Edits to a minibinder against a sugar kinase

The binder covered a largely helical surface of its target, a sugar kinase, where a nonpolar patch of alanine, valine and phenylalanine lay beside polar and charged side chains. All structures were computed, and every binding outcome was inferred from them rather than measured.

Target sequence: MNKVVLVTQKTRLQELLYKYNTREQAKFHIEHMGADFSDYIAEDEVYRRAVDAAKQISDKYARLTVIDKDFIPNMLFGKDDVVVALGRDGLVCNTMKYLDGQKLIGVNPDPCRWDGVLLPYEAKQLDEVLPKAFNDNCDVKMVTMAKATTNDGQEMLAVNDFFIGPNSHISARYDITTTNNEGQVVTEYQSSSGIIVSTGIGQTGWYKSIIAQAKASFEVFGYHCDKEYENIRWEDKKLSYVVREPFPSNTTDVSIVFGTIKEGQPFKVLSKMSEKGVIFSDGMESDAIEFNAGIEVNIGIAEARGCLVR

Starting binder sequence: SFEEIAKLAVDKSGKDETIKRLEKVAARFEKGAKELEEKGEKGKPYYHYKALAKQTRKIIEKLKQ

Predicted complex (target, then binder):
Amino acid sequence: MNKVVLVTQKTRLQELLYKYNTREQAKFHIEHMGADFSDYIAEDEVYRRAVDAAKQISDKYARLTVIDKDFIPNMLFGKDDVVVALGRDGLVCNTMKYLDGQKLIGVNPDPCRWDGVLLPYEAKQLDEVLPKAFNDNCDVKMVTMAKATTNDGQEMLAVNDFFIGPNSHISARYDITTTNNEGQVVTEYQSSSGIIVSTGIGQTGWYKSIIAQAKASFEVFGYHCDKEYENIRWEDKKLSYVVREPFPSNTTDVSIVFGTIKEGQPFKVLSKMSEKGVIFSDGMESDAIEFNAGIEVNIGIAEARGCLVR
Amino acid sequence: SFEEIAKLAVDKSGKDETIKRLEKVAARFEKGAKELEEKGEKGKPYYHYKALAKQTRKIIEKLKQ
């Protein structure tokens, strides 16, 4: 029997009502902050209608399970389940990390309010896409995720990027190991504002200017960087990295500033920070893991891939 | 910070050479912003280039004092 797992999230209004117990208390709070409570109500109404439409349509094609995003870590996804994330891009990313080959459909609940690169469908379009997904007659994009593993046994996935560095204004200090263009494994000691390791999805918008910023730090010392930015597609089995604001000392050669990580290539960062070192994924600083002296992280391409329905 | 990096570059290579390099860097950031503007792409990368150019020009001004 076909199965759909519909992943939902609480609206701003729903979160307030959980916190304040009554609608009147929530309204009082929002209006005293200078916000428009009717906008919270309008958002909630549109979202609930989208959920209802998604449920009704899904029931036509499959057995339906509905879960809140907070339950995703506890969910056992069947091999042939079709997963529908009804929310914003962040919900699609968070859901993807828990899948191993299941088709994932991003659904935009409110196109007038939101725009998302991972949200190609509206709820009513599930009528077209669900039968195709169950019959293996849909376009999918196999999305590369990144995986971080530490020498103390911690693991983390990223759909967009990892940040490795300080959680404050101090410089990060570390040894970075990568594979150069000649296939040689090279290591250097660096001081910087941190390292970003990015997937193809994570390279939208910011990456080119972040590379330019990193180059500028070296070029002001007279170092010349001819290495060009390499564009990475969502499905490519490679990652990119950039070192933010690398601090070139008189004793360091800054040859590892940005580059790619191909399948099977080592990319390692060994922390030399006595405190304040962190690793986090996809901007989720609250879930950061500690990255202090003696911790080594290896970043590679995750074996599991996201199967996004287009 | 980039300003701290610029100060160390002055110690290493002298003020005039550092200003010359900073002017090239600023122009590159301004070119990046201009190219995005000509495409009608005034999003986060556009404003990031603008901020970088402004920061660099401010550092140049301080060094010339």

The binder had 65 residues in three helices. Its first two helices met the target around Ala216, Val220 and Phe221, while the third lay along target residues Gly205 to Gln213. Each mutant was made from the best design so far, called the template, and compared with it.

When Lys44→Trp/His48→Asn was made in the third helix, the binder was predicted to bind the target worse. In the template, Lys44 had rested against target Trp206, while His48 had hydrogen-bonded to target Ser209 and Gln213 and touched Ile210. The shorter asparagine may have been unable to reach both polar partners, but the mutant could not be placed reliably, and neither edit was tested alone. Both were discarded.

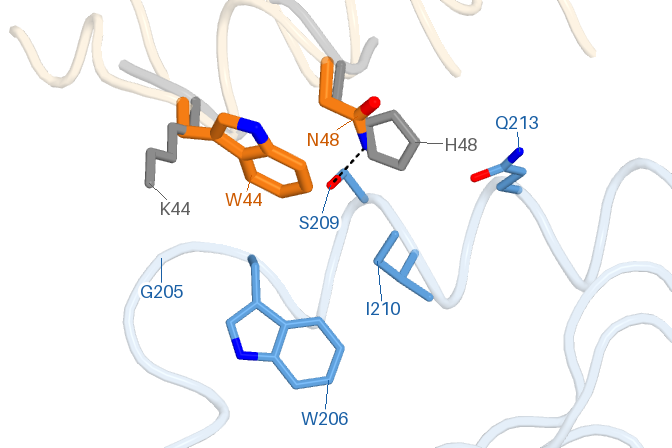
Lys44→Trp/His48→Asn is shown with target Trp206, Ser209 and Gln213, with old side chains in gray, new ones in orange and target residues in blue. Dashes in these pictures mark polar contacts in a single prediction; a bond that most other predictions lack is treated as absent in the text.

In this binder, Ile5→Glu in the first helix did not appreciably alter predicted binding. Glutamate kept the isoleucine's contact with target Phe221 and added a hydrogen bond to target Ser217. Elsewhere, binder Lys12 lost its contact with Phe221, and binder His48 gained packing against target Gln213. The gains and losses may have cancelled, and the template was retained.

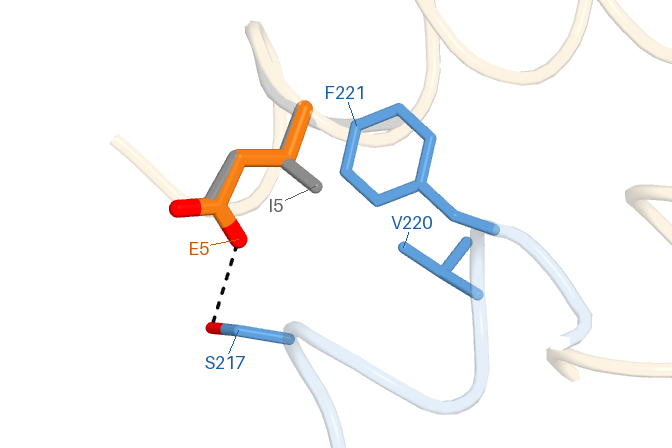
Ile5→Glu is shown with target Ser217, Val220 and Phe221, the old binder laid onto the new pose.

Due to Arg28→Phe/Phe29→His in the second helix, the modelled interaction was severely undermined. Arg28 had formed a salt bridge with target Glu219, and Phe29 had covered target Ala212, Gln213 and Ala216. The rejected mutant had no dependable bound arrangement. Losing the charge pair or putting a more polar ring over the alanines could each have contributed.

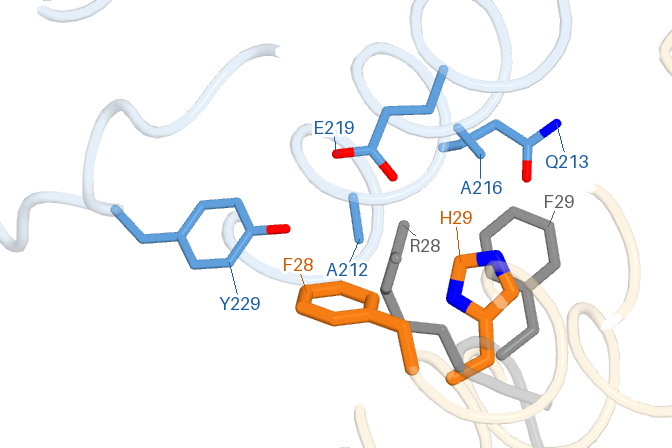
Arg28→Phe/Phe29→His is shown with target Ala212, Gln213, Ala216 and Glu219.

Tyr49→Glu in the third helix rendered the binder less potent than the template in predicted binding, and was dropped. The tyrosine had lain against target Ser209, whereas the mutant's position on the target was uncertain. A flexible, charged side chain probably made a poor substitute for the broad face of the ring.

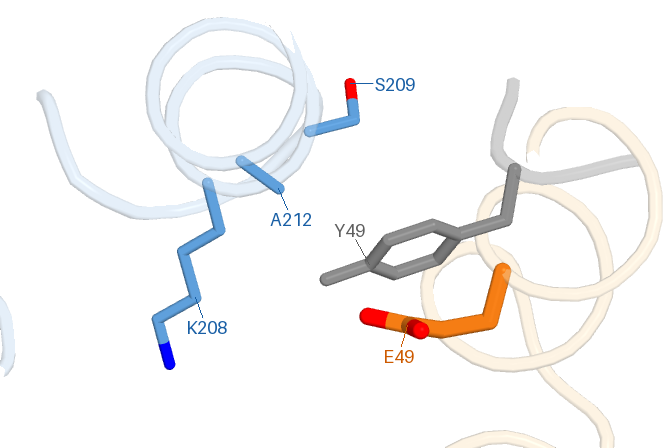
Tyr49→Glu is shown with target Lys208, Ser209 and Ala212.

With Phe2→Met/Thr56→Ile swapped in, the design ended up a far stronger predicted binder and became the template. In the first helix, Phe2 had touched target Ala216 and Ser217, whereas Met2 lay against Ala216 and Val220. Binder position 56, in the third helix, had no consistent target contact before or after. Elsewhere, binder Ile5 gained packing against target Val220, as did binder His48 against target Gln213, and the backbone of binder Gly40 gained a hydrogen bond to target Arg88. Binder Phe29 lost its contact with Gln213. Flexible methionine may have fitted the nonpolar patch better, and isoleucine may have steadied the binder's own fold, but their contributions were not separated.

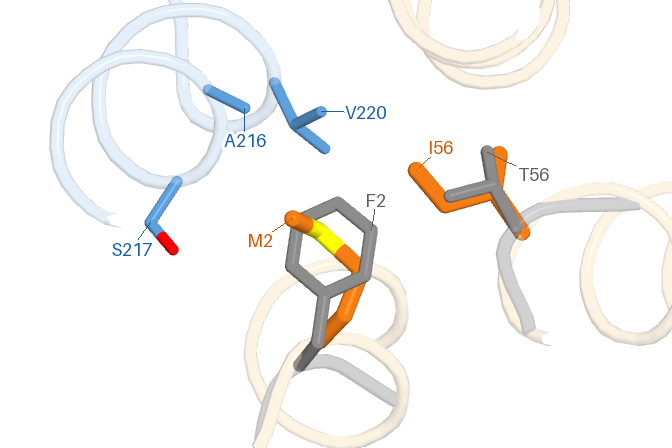
Phe2→Met/Thr56→Ile is shown with target Ala216, Ser217 and Val220, the old binder laid onto the new pose.

When Ile5→Leu was made, the binder was expected to bind the target worse. In the new template, this first-helix isoleucine had touched target Ser217, Val220 and Phe221. Leucine kept only Ser217, and binder Met2 also lost target Ala216. Since the glutamate tolerated in the earlier template had kept Phe221, reaching that ring may have mattered more than nonpolar character alone. Isoleucine was retained.

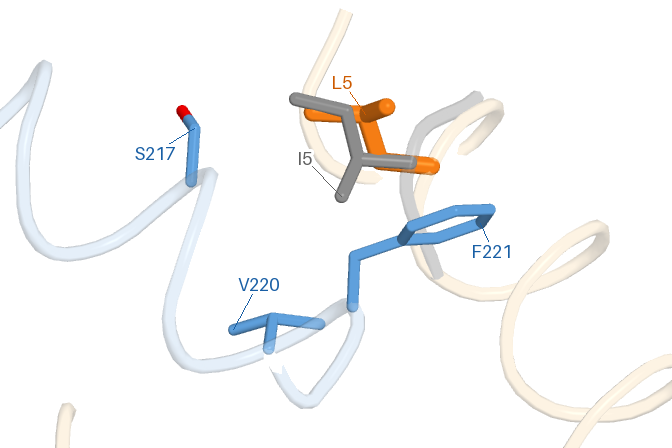
Ile5→Leu is shown with target Ser217, Val220 and Phe221.

In this binder, Pro45→His in the third helix sharply reduced predicted binding and was not kept. Proline had sat against target Gly205 and Trp206, and no trustworthy complex emerged with histidine. Because glycine lets a partner come close to the backbone, this spot plausibly suited a compact proline and left too little room for a larger, polar ring.

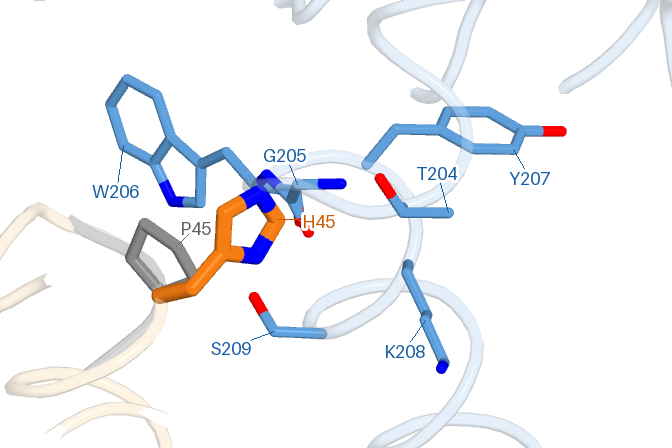
Pro45→His is shown with target Gly205, Trp206 and their neighbours, the mutant laid onto the earlier design's pose.

Due to Ser13→Asp in the first helix, the computed interaction was reinforced, and the edit was carried forward. Serine had made no lasting contact with the target, and aspartate only grazed target Phe221 and Gly222. Such marginal contacts did not explain the gain.

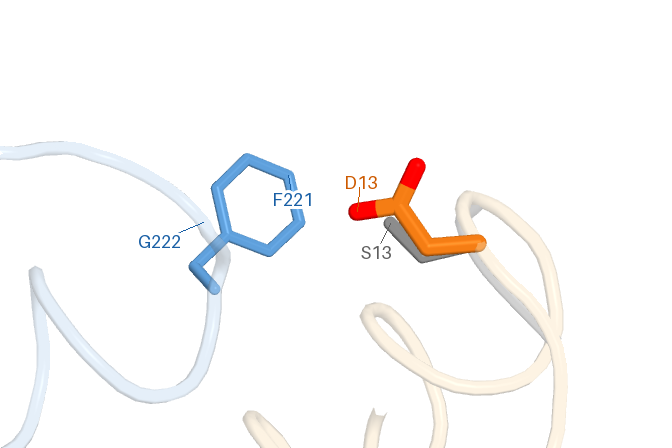
Ser13→Asp is shown with target Phe221 and Gly222.

Ile5→Leu/Tyr49→His rendered the binder, by prediction, far less potent at binding than the template, which was retained. Ile5 in the first helix had touched target Ser217, Val220 and Phe221, and Tyr49 in the third had touched target Ser209. The mutant's contacts could not be assigned with confidence. Leucine had already been unfavorable alone, and replacing the tyrosine may have added to the loss, although histidine was not tested there separately.

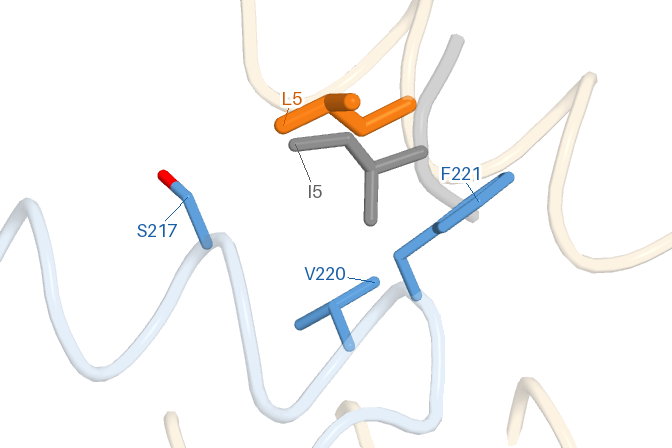
The Ile5→Leu edit of this pair is shown with target Ser217, Val220 and Phe221.

With Gly40→Ile swapped into the loop between the second and third helices, the design ended up a weaker predicted binder. The glycine backbone had hydrogen-bonded to target Arg88, whereas isoleucine leaned on target Arg12 and Trp114. The new packing apparently did not repay the lost bond, perhaps because a branched residue restricts backbone shapes open to glycine. Glycine stayed.

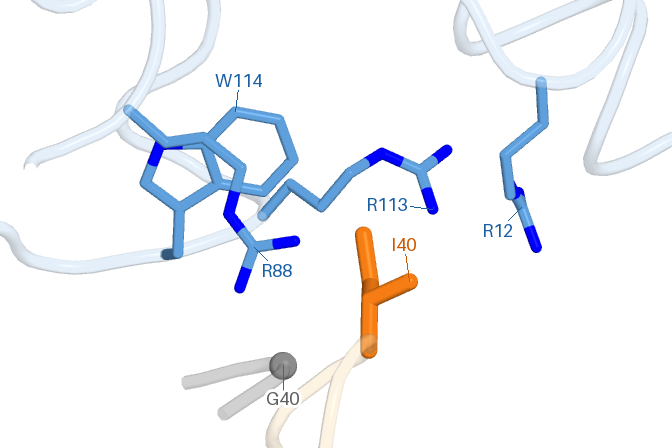
Gly40→Ile is shown with target Arg12, Arg88 and Trp114.

When Leu22→Val was made in the second helix, the binder was predicted to bind the target worse, so leucine was kept. Both side chains touched target Val220, and the contacts alone did not account for the difference. Valine is shorter and less suited to helices, which may have loosened the local fit.

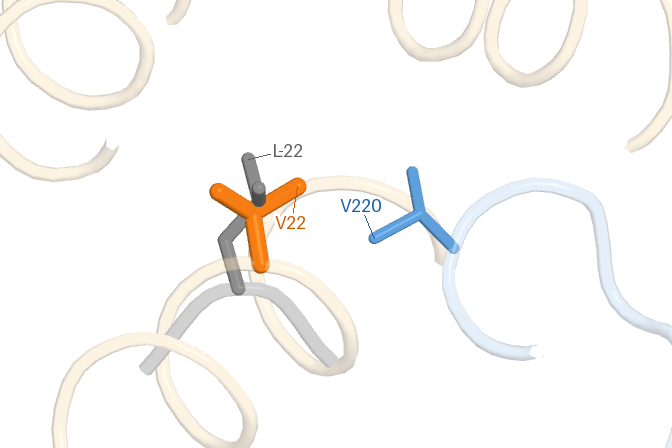
Leu22→Val is shown with target Val220.

In this binder, Val25→Asn in the second helix greatly reduced modelled binding and was rejected. Asparagine preserved the valine's contact with target Ala216 and added a hydrogen bond to that residue's backbone, but binder Ile5 lost target Phe221. Burying an amide beside the nonpolar patch probably cost more in lost hydration and packing than the new bond returned.

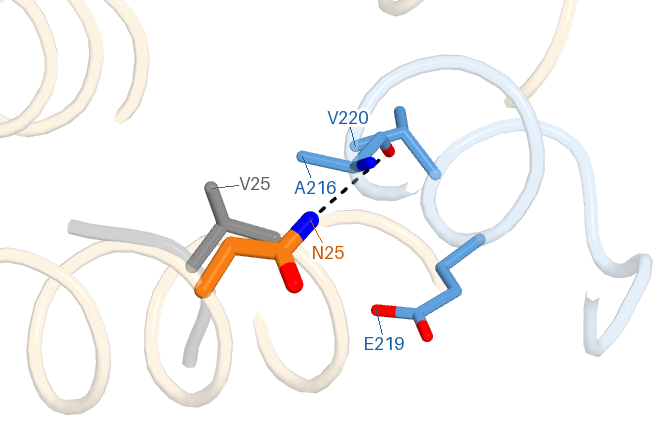
Val25→Asn is shown with target Ala216, Glu219 and Val220.

Due to Gly32→Glu in the second helix, the predicted interaction was strengthened, and this mutant became the template. Glycine had made no persistent target contact, whereas glutamate formed a salt bridge with target Lys208. Binder Lys44 lost its packing against target Glu285. The new charge pair likely outweighed that loss, and glutamate's greater preference for helices may also have helped.

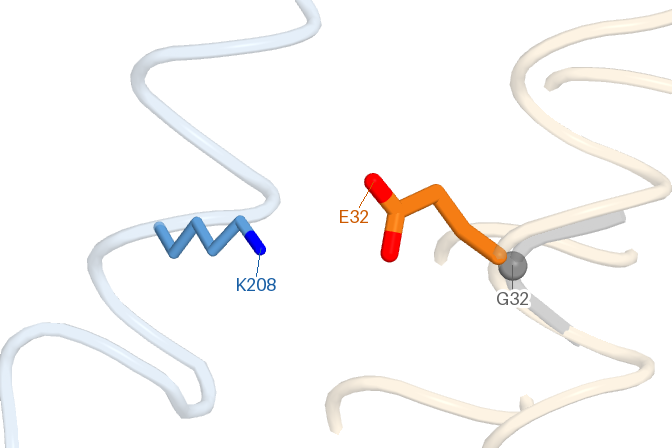
Gly32→Glu is shown with target Lys208.

Ala6→Tyr/Pro45→His left the binder far less potent than the template in computed binding, and neither edit was adopted. Ala6 in the first helix had only brushed target Val220, while Pro45 in the third had rested on target Gly205 and Trp206. The mutant found no convincing placement. Histidine at position 45 had caused a large loss by itself and could have sufficed here, so the effect of the tyrosine remained unknown.

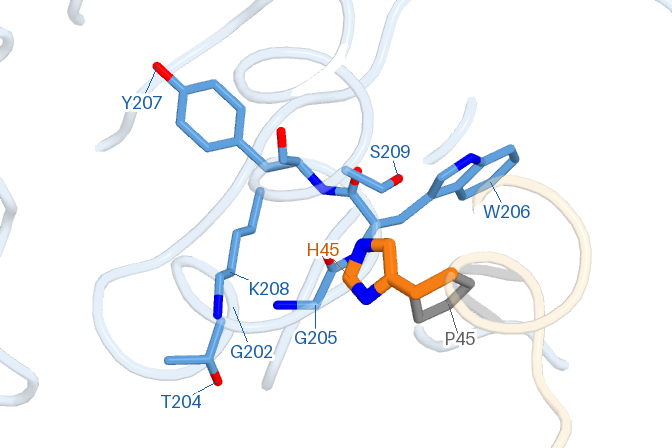
The Pro45→His edit of this pair is shown with target Gly205, Trp206 and their neighbours, the mutant laid onto the earlier design's pose.

The best design overall carried Phe2→Met/Ser13→Asp/Gly32→Glu/Thr56→Ile. It was predicted to bind far better than the starting design, and its interface was modelled with confidence.

Final binder sequence: SMEEIAKLAVDKDGKDETIKRLEKVAARFEKEAKELEEKGEKGKPYYHYKALAKQIRKIIEKLKQ

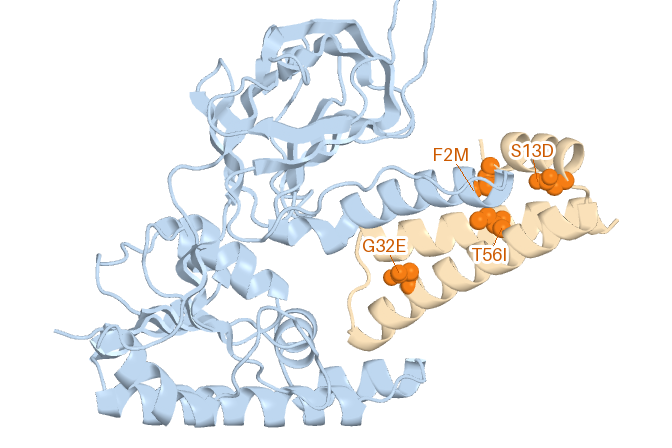
The whole final complex is shown with the target in pale blue, the binder in pale orange and the side chains that differ from the start as orange spheres.

Taken together, the predictions favored well-fitted nonpolar side chains over target Ala216, Val220 and Phe221, supplied by binder Met2, Ile5, Leu22, Val25 and Phe29 with support from Leu8 and Ala9. Beside this patch, they favored complementary charges, with binder Glu32 facing target Lys208 and binder Arg28 facing target Glu219. In the loop and third helix, the preferred design kept Gly40 bonded to target Arg88, compact Pro45 against target Gly205 and Trp206, polar His48 bonded to target Ser209 and Gln213, and aromatic Tyr49 against Ser209. Binder Asp13 was favored without a clear structural reason, and the evidence for binder positions 2, 28, 29, 44, 48 and 56 came only from paired edits. The changes to avoid in the binder, by prediction, were bulky residues at positions 40 and 45, a polar amide at 25, glutamate at 49, and even the conservative-looking leucine at 5 and valine at 22.